The target is the RNA-binding protein KhpA from Chloroflexota.

Target sequence: MEELIRYLAESLVEQPDRVRVYTKETRHETIIKLRVAQQDVGRVVGRNGRVANAMRALLEVAARNHRKPVLLEID

Starting antibody Fv, with each chain numbered sequentially: VH: QVQLVQSGAEVKKPGASVKVSCKASGYTFDDYKANWVRQAPGQGLEWMGDILLPFNYKQYDKKFQGRVTMTRDTSISTAYMELSRLRSDDTAVYYCARDDVDGETLTGMDVWGQGTTVTVSS VL: DIQMTQSPSFLSASVGDRVTITCRASQGIDNDLAWYQQKPEKAPKRLIYAADNLDSGVPSRFSGSGSGTEFTLTISSLQPEDFATYYCQQLEDPPFTFGQGTKLEIK

Structure prediction before any mutation:
């Protein structure tokens, strides 16, 4: 899951060395947190969230057998 | 059936903070953006910022940067806007409004809350 | 920031008149423009999205046109219930700014 989001984000940004992906586990959720360089935020979010929504759709497929709901947050 | 219901009117003193809630019903909360727009008495509409609810991603007008915080609680389909260090010119009606999170066309706010009057006076 | 300038700021017209309100953007915004109607003490209501698409339930006397930097809202035959303030909003680039509004008064 982290590797998928990292791969997608690194392919979209101008500064792939600034991409950080980490997982936060809660009692009820698994949260994949994505951080990129500030000037790259628009590339991973996309216009009206289109890019971020596509990444969420792929993450949902990849996580279909995961025990907890898996969320994508973008810092 | 689709609606946004906001918290009640507030009276505050200068220097205080206010937190307005916006509860969604009748639709999938996490598929949308929540916008916050305010309107001072007799004035026009002023966009304050939005939050892309599925991603917890926030954008603020620079006028409010450092004083505004937009948050959400997905478990109760509720968005929040907090404005700190209030002054008299923050007296306004504060609206939440939804907008689609879908790629190709930005369409604007199709559903609005009823508004929350915030009065800041000494 | 993209500035939106509406004209006129105030308009008085008679029932049955054709009314045109103009909105100009300080830079190109393609068709990323919405029009709203706001009646006194009410939340705004979206009328038009993407410059020329009429919202569901909005009377057909309302229409929008334009692209780039100049946009118009037209009411083809003014009705008494059209007394309101009208706003445009650009949706191209944040902050998603509104025009200053056009107050329409029915004679």
């Amino acid at each position: 899951m982290e590797e998928l989001i990292r791969y997608l984000a690194e392919s979209l940004v101008e500064q792939p060395d600034r991409v950080r992906v980490y997982t936060k586990e809660t009692r009820h959720e698994t949260i994949i947190k994505l951080r990129v360089a500030q000037q790259d935020v628009g590339r991973v979010v996309g216009r009206n969230g289109r890019v971020a929504n596509a990444m969420r759709a792929l993450l949902e497929v990849a996580a279909r057998n995961h025990r907890k709901p898996v969320l994508l947050e973008i810092d | 059936q689709v609606q946004l219901v906001q918290s009640g009117a507030e009276v505050k003193k200068p220097g205080a903070s206010v937190k307005v809630s916006c509860k969604a019903s009748g639709y999938t909360f996490d598929d949308y953006k929540a916008n916050w727009v305010r309107q001072a008495p007799g004035q026009g509409l002023e966009w304050m910022g939005d939050i892309l609810l599925p991603f917890n991603y926030k954008q603020y007008d620079k006028k409010f940067q450092g004083r505004v915080t937009m948050t959400r609680d997905t478990s109760i389909s509720t968005a929040y806007m907090e404005l700190s260090r209030l002054r008299s010119d923050d007296t306004a009606v504060y609206y939440c409004a939804r907008d689609d999170v879908d790629g190709e066309t930005l369409t604007g706010m199709d559903v609005w809350g009823q508004g929350t009057t915030v009065t800041v006076s000494s | 920031d993209i500035q939106m300038t509406q004209s006129p700021s105030f308009l008085s017209a008679s029932v049955g008149d054709r009314v045109t309100i103009t909105c100009r953007a300080s830079q190109g915004i393609d068709n990323d423009l919405a029009w709203y109607q706001q009646k006194p003490e009410k939340a705004p209501k979206r009328l038009i999205y993407a410059a020329d698409n009429l919202d569901s339930g909005v009377p057909s006397r309302f229409s929008g046109s334009g692209s780039g930097t100049e946009f118009t809202l037209t009411i083809s035959s003014l009705q008494p219930e059209d007394f309101a303030t009208y706003y445009c909003q650009q949706l191209e680039d944040p902050p998603f700014t509104f025009g200053q509004g056009t107050k329409l008064e029915i004679k």

All structures and binding effects described here are computed, and none is measured.

The first design carries heavy K33Q/F55V, and its predicted binding deteriorates relative to the start. Heavy K33 only grazes target N48, whereas heavy F55 lies against target A52, N53, R56, L72 and I74 and pairs its backbone with that of I74. The variant cannot be placed reliably. Loss of the broad aromatic ring is a plausible cause, though the two changes are not separated.

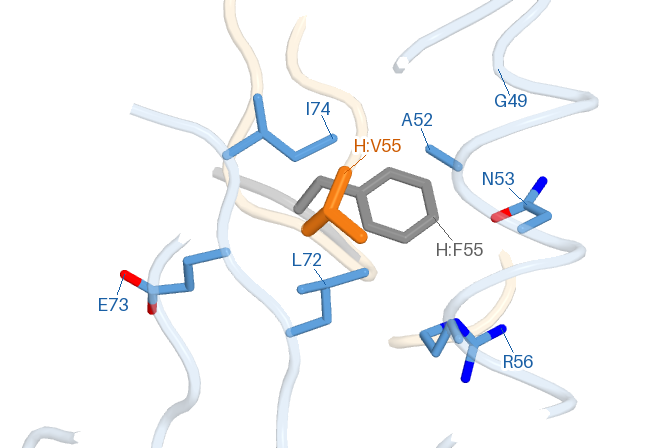
Heavy F55V near target A52, N53, R56 and L72, with the old side chain gray, the new one orange and the target residues blue. These views use one predicted model apiece and draw its polar contacts as dashes; the text goes by what most predictions agree on, which may be fewer bonds.

With heavy L52H/G103Y, the modelled grip on the target is far looser than before. Heavy L52 sits at the edge of target V45 and G49, and heavy G103 beside target R47, N48 and R50. Rings may be hard to accommodate at these sites, but there is no dependable bound structure to confirm it.

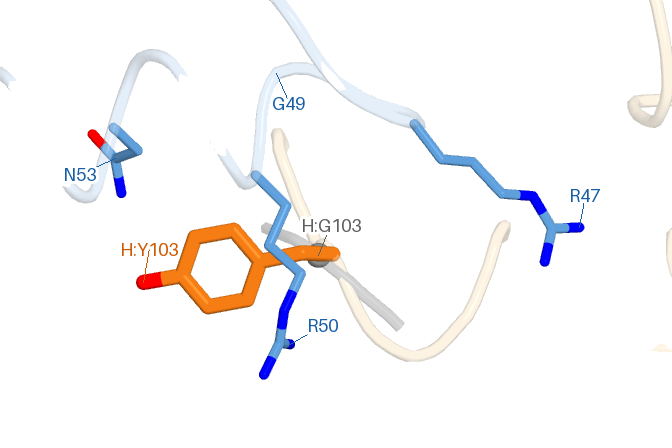
Heavy G103Y, overlaid on the earlier design's pose, near target R47, G49, R50 and N53.

Heavy D30P/F55L gives a predicted loss of affinity. At the start, heavy D30 makes a backbone hydrogen bond with target R56, which heavy F55 also touches. Proline could constrain CDR-H1 and leucine could underfill the phenylalanine's site, but the new contacts are uncertain. The starting sequence remains the working design.

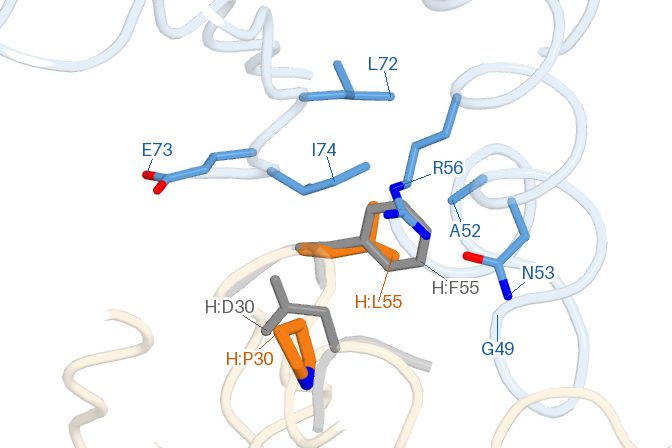
Heavy D30P/F55L with target A52, N53, R56, L72 and I74.

There is reason to expect that heavy D100L strengthens binding, and it becomes the working design. Leucine keeps the backbone hydrogen bond to target N48, so that bond needs no carboxylate. Nearby, heavy D102 gains a backbone pairing with target N48, along with packing and a salt bridge to R50, although heavy F55 no longer packs against target I74. The benefit seems indirect, with CDR-H3 settling more favorably against the target.

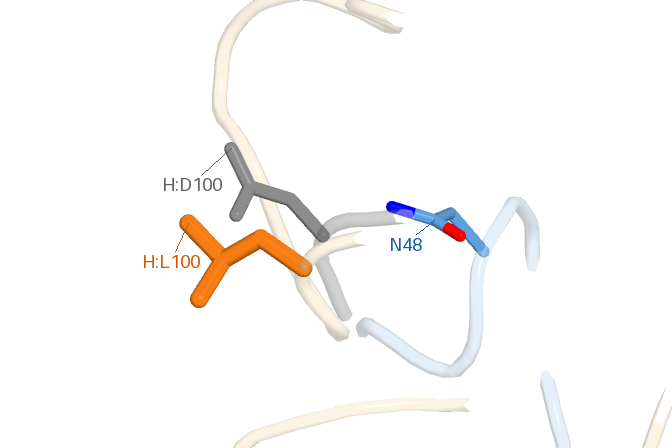
Heavy D100L beside target N48.

According to the structural model, heavy Y57H leaves binding about the same, and it is not kept. Tyrosine covers target V41 and V45, while the smaller histidine reaches only V45. The salt bridge from heavy D31 to target R56 also disappears, which suggests that neither lost contact is essential here.

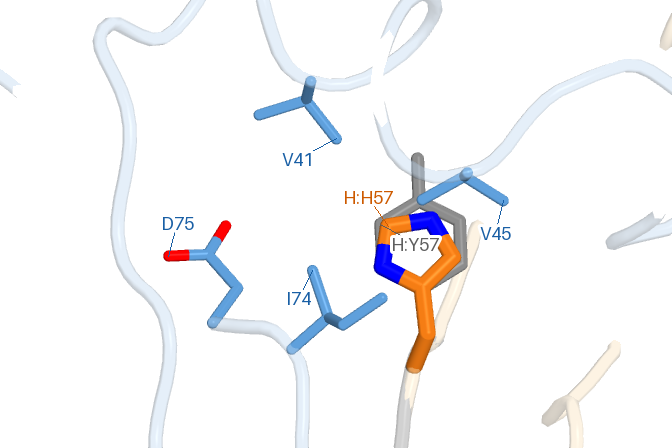
Heavy Y57H with target V41, V45, I74 and D75.

For heavy L52T, predicted binding deteriorates sharply relative to the working design. The leucine only brushes target V45, N48 and G49, yet threonine leaves no credible bound arrangement. Such light contacts do not explain so large an effect, though a short, polar, β-branched residue may support CDR-H2 less well.

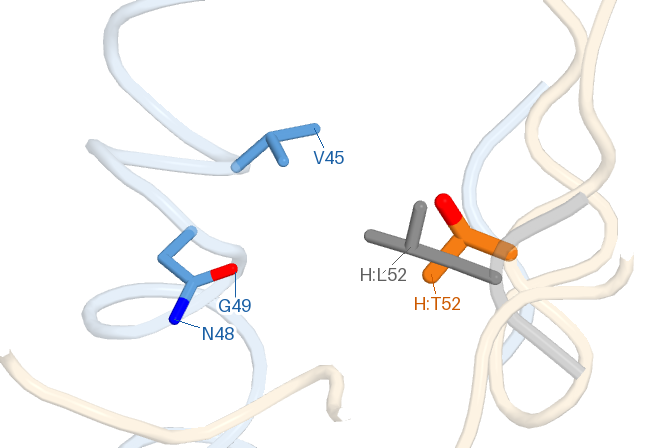
Heavy L52T with target V45, N48 and G49.

The heavy V101H/G103Q variant is expected to hold the target more loosely. Both original residues make only marginal contact. The histidine adds a hydrogen bond to target N53 and the glutamine skims target R50, but between them heavy D102 loses its packing and salt bridge with R50. The new bond apparently fails to offset a disturbance of the loop.

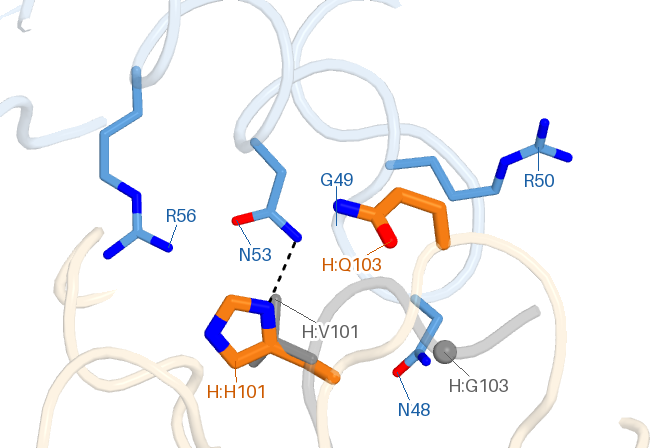
Heavy V101H/G103Q with target N48, G49, R50 and N53.

Heavy Y57W/V101N brings a large loss of predicted affinity. A bulkier indole replaces the tyrosine resting on target V41 and V45, and a polar amide replaces the valine near target N48 and G49. Crowding or an altered loop could be responsible, but the variant's placement is too uncertain to tell.

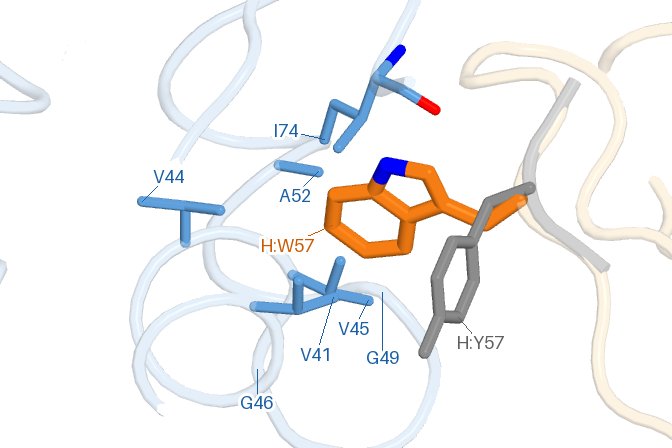
Heavy Y57W, overlaid on the earlier design's pose, near target V41, V44 and V45.

Heavy L52I with light E92I can be expected to weaken binding. The heavy isoleucine retains the leucine's faint contacts, while the light isoleucine gives up a salt bridge to target R47. Heavy D102 also loses its bridge to target R50, although heavy V101 now meets target N53. The lost ion pairs may matter, as may β-branching at heavy position 52.

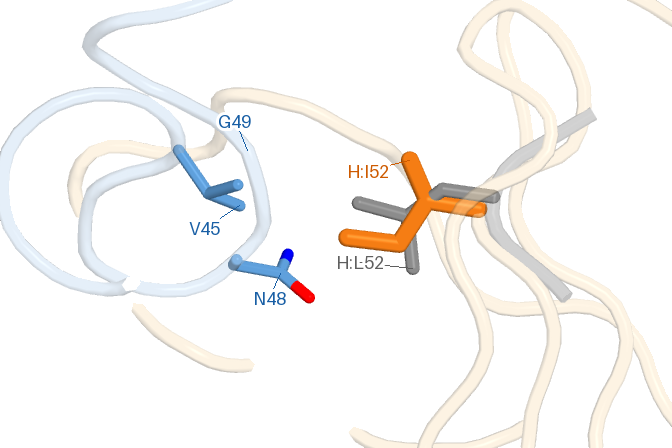
Heavy L52I with target V45, N48 and G49.

In the model, heavy G103Y with light L91D decreases binding. The tyrosine only brushes target N48, where glycine was near both N48 and R50. The aspartate, like the leucine before it, hardly reaches target R47 and forms no salt bridge. Heavy V101 gains packing on target N53, so the contacts offer no clear explanation.

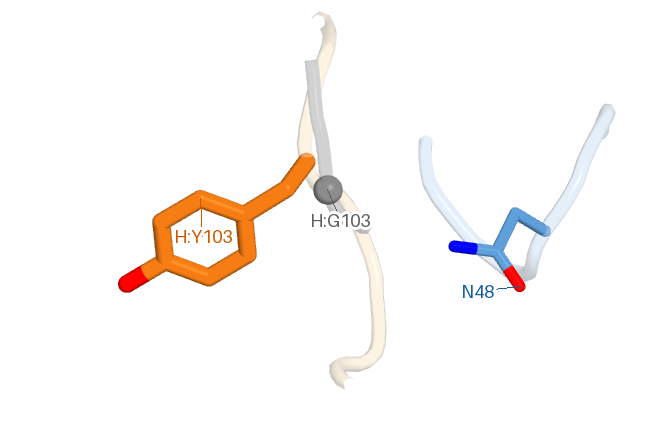
Heavy G103Y beside target N48.

With heavy F55L alone, computed binding falls far below that of the working design. Phenylalanine spans target A52, N53, R56 and L72 while its backbone bonds to I74, and with leucine no trustworthy complex emerges. This isolated change suggests that hydrophobicity is insufficient and that the site needs the ring's size and flat face.

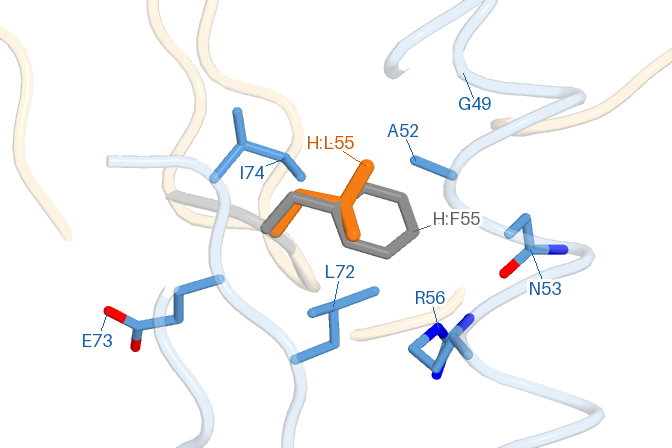
Heavy F55L with target A52, N53, R56, L72 and I74.

Heavy G103E with light D32T has a tighter predicted grip, and both changes join heavy D100L in the working design. Heavy E103 makes a backbone hydrogen bond to target R50, which glycine scarcely touched, and the framework residue heavy T74 gains a hydrogen bond to target E29. Light T32 surrenders the aspartate's salt bridge to target R47. The new bonds may outweigh that loss, but neither change can be credited alone.

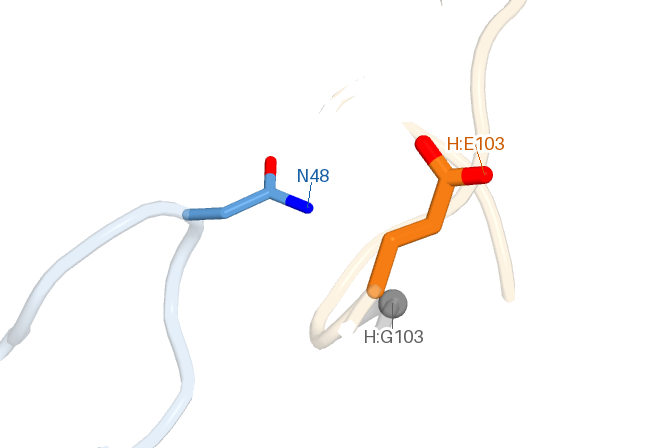
Heavy G103E beside target N48.

Heavy D102E produces a steep drop in predicted affinity. In the working design, the aspartate pairs its backbone with target N48, packs against R50 and N53, and forms a salt bridge to the former and a hydrogen bond to the latter. Glutamate retains only a glancing contact with N48. Since the charge is unchanged, one extra methylene appears enough to put this network out of register.

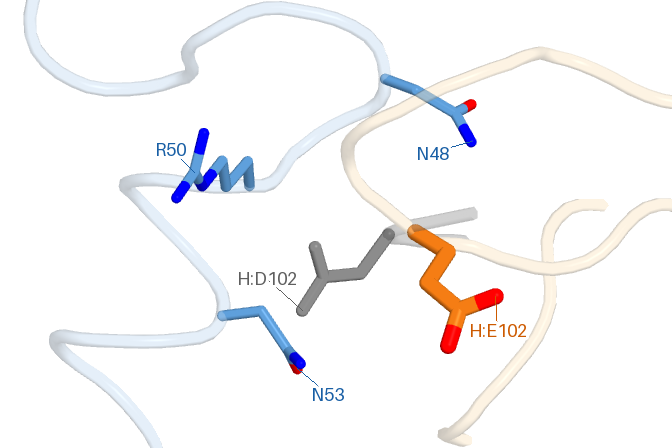
Heavy D102E with target N48, R50 and N53.

There is reason to expect much weaker binding from heavy V101S/E103D. Serine, like valine, barely reaches target N48, and aspartate exchanges the backbone hydrogen bond to target R50 for packing. Further away, heavy D30, D31 and P54 all lose their contacts with target R56, suggesting that changes in CDR-H3 can shift how the other heavy loops sit.

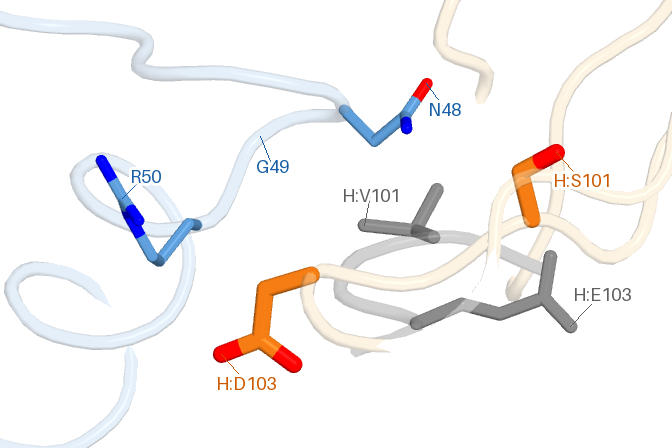
Heavy V101S/E103D with target N48, G49 and R50.

According to the model, heavy N56D/L100I greatly decreases binding. Heavy N56 rests against target E73, and aspartate keeps that contact while bringing two negative charges together. Heavy I100 preserves the backbone bond to target N48, but heavy T74 loses its bond to target E29. Charge repulsion is the likeliest explanation, though the isoleucine may contribute.

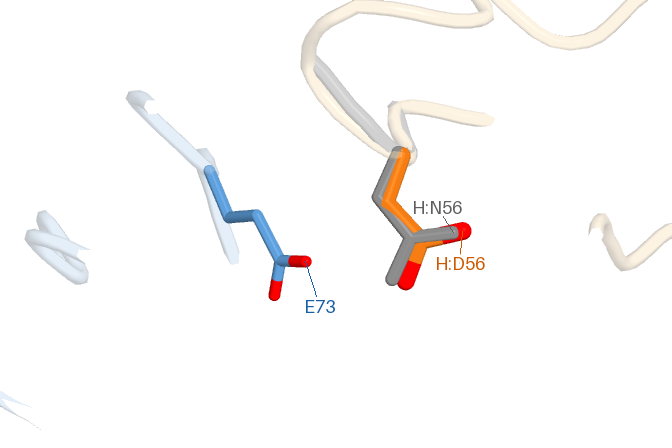
Heavy N56D beside target E73.

For heavy D30T with light E92Q, predicted binding improves, and both changes enter the working design. Heavy T30 keeps the backbone hydrogen bond to target R56, and light Q92 keeps the one to target R47 while giving up the salt bridge. No added contact accounts for the gain. Neutral polar groups may simply cost less to withdraw from water than carboxylates.

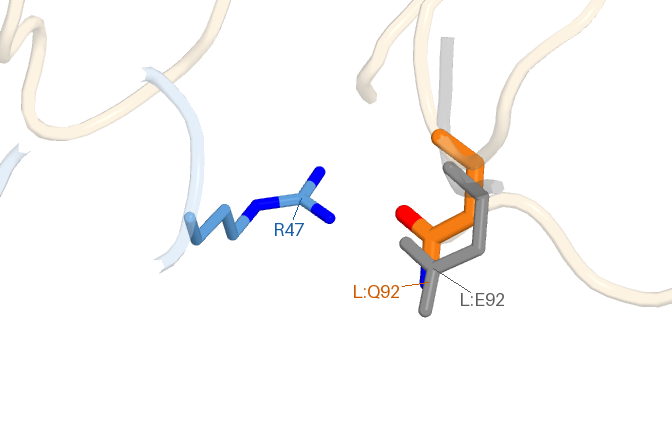
Light E92Q beside target R47.

The computed hold of the heavy L52F/F55L variant is far looser. Heavy F52 presses on target N48 and G49, which leucine only approached. Heavy L55 retains target A52, R56 and the backbone bond to I74, but loses N53 and L72. The links from heavy T30 to target R56 and the salt bridge from heavy D102 to target R50 also go. The result agrees with heavy F55L alone and leaves the effect of heavy L52F unresolved.

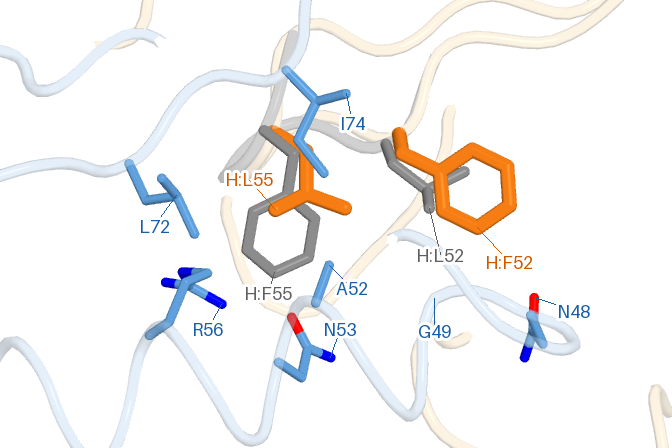
Heavy L52F/F55L with target N48, G49, A52, N53, R56 and L72.

Heavy Y57V with light F96Y yields a predicted gain in affinity, and both changes are kept. Valine stays against target V45 and releases V41, while light position 96 has no persistent target contact with either ring. New packing appears between heavy L52 and target N48, heavy T74 and target L71, and heavy S75 and target H28. The smaller side chain may let the heavy chain seat more closely, though an indirect effect of the light change is also possible.

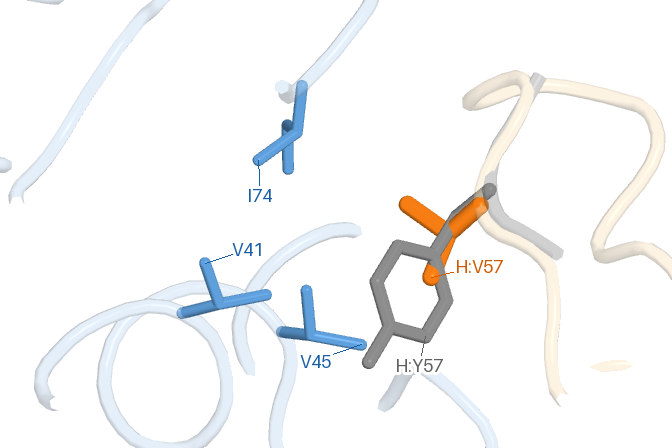
Heavy Y57V with target V41, V45 and I74.

This last design is the best overall, with a confidently modelled interface and predicted binding far stronger than at the start. It carries heavy D30T/Y57V/D100L/G103E and light D32T/E92Q/F96Y.

Final sequence: VH: QVQLVQSGAEVKKPGASVKVSCKASGYTFTDYKANWVRQAPGQGLEWMGDILLPFNVKQYDKKFQGRVTMTRDTSISTAYMELSRLRSDDTAVYYCARDLVDEETLTGMDVWGQGTTVTVSS VL: DIQMTQSPSFLSASVGDRVTITCRASQGIDNTLAWYQQKPEKAPKRLIYAADNLDSGVPSRFSGSGSGTEFTLTISSLQPEDFATYYCQQLQDPPYTFGQGTKLEIK

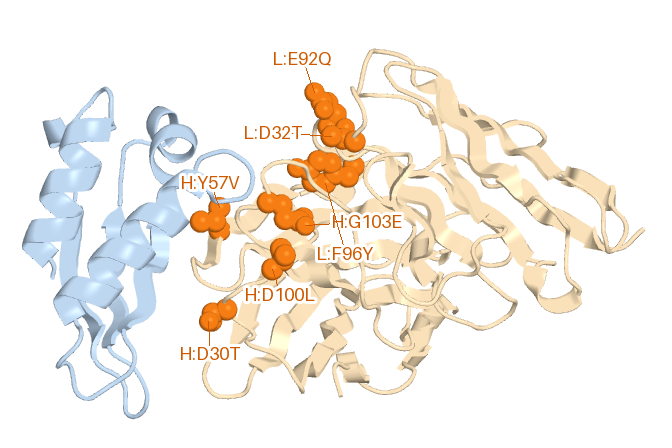
The whole final complex, with the target pale blue, the binder pale orange and the side chains that differ from the start as orange spheres.

The predictions favor an interface built on two anchors. One is the aromatic ring of heavy F55, lying across target A52, N53, R56 and L72, with its backbone paired to I74. The other is the short carboxylate residue heavy D102, fitted to target N48, R50 and N53. Around them, leucine is preferred at heavy positions 52 and 100, and heavy T30, D31 and P54 enclose target R56. Heavy framework residues R72, T74 and S75 extend the surface to target E73, L71, E29 and H28. Paired changes lend less direct support to valine at heavy 57 and 101, glutamate at heavy 103, and neutral polar residues at heavy 30 and 56 and light 32 and 92.

The same predictions argue against an aliphatic residue at heavy 55, a longer acid at heavy 102, threonine at heavy 52 and probably a negative charge beside target E73. Although the site is rich in arginine, the best design has no salt bridge to target R47 or R50, so close fit and backbone hydrogen bonds appear to count for more than pairing every charge.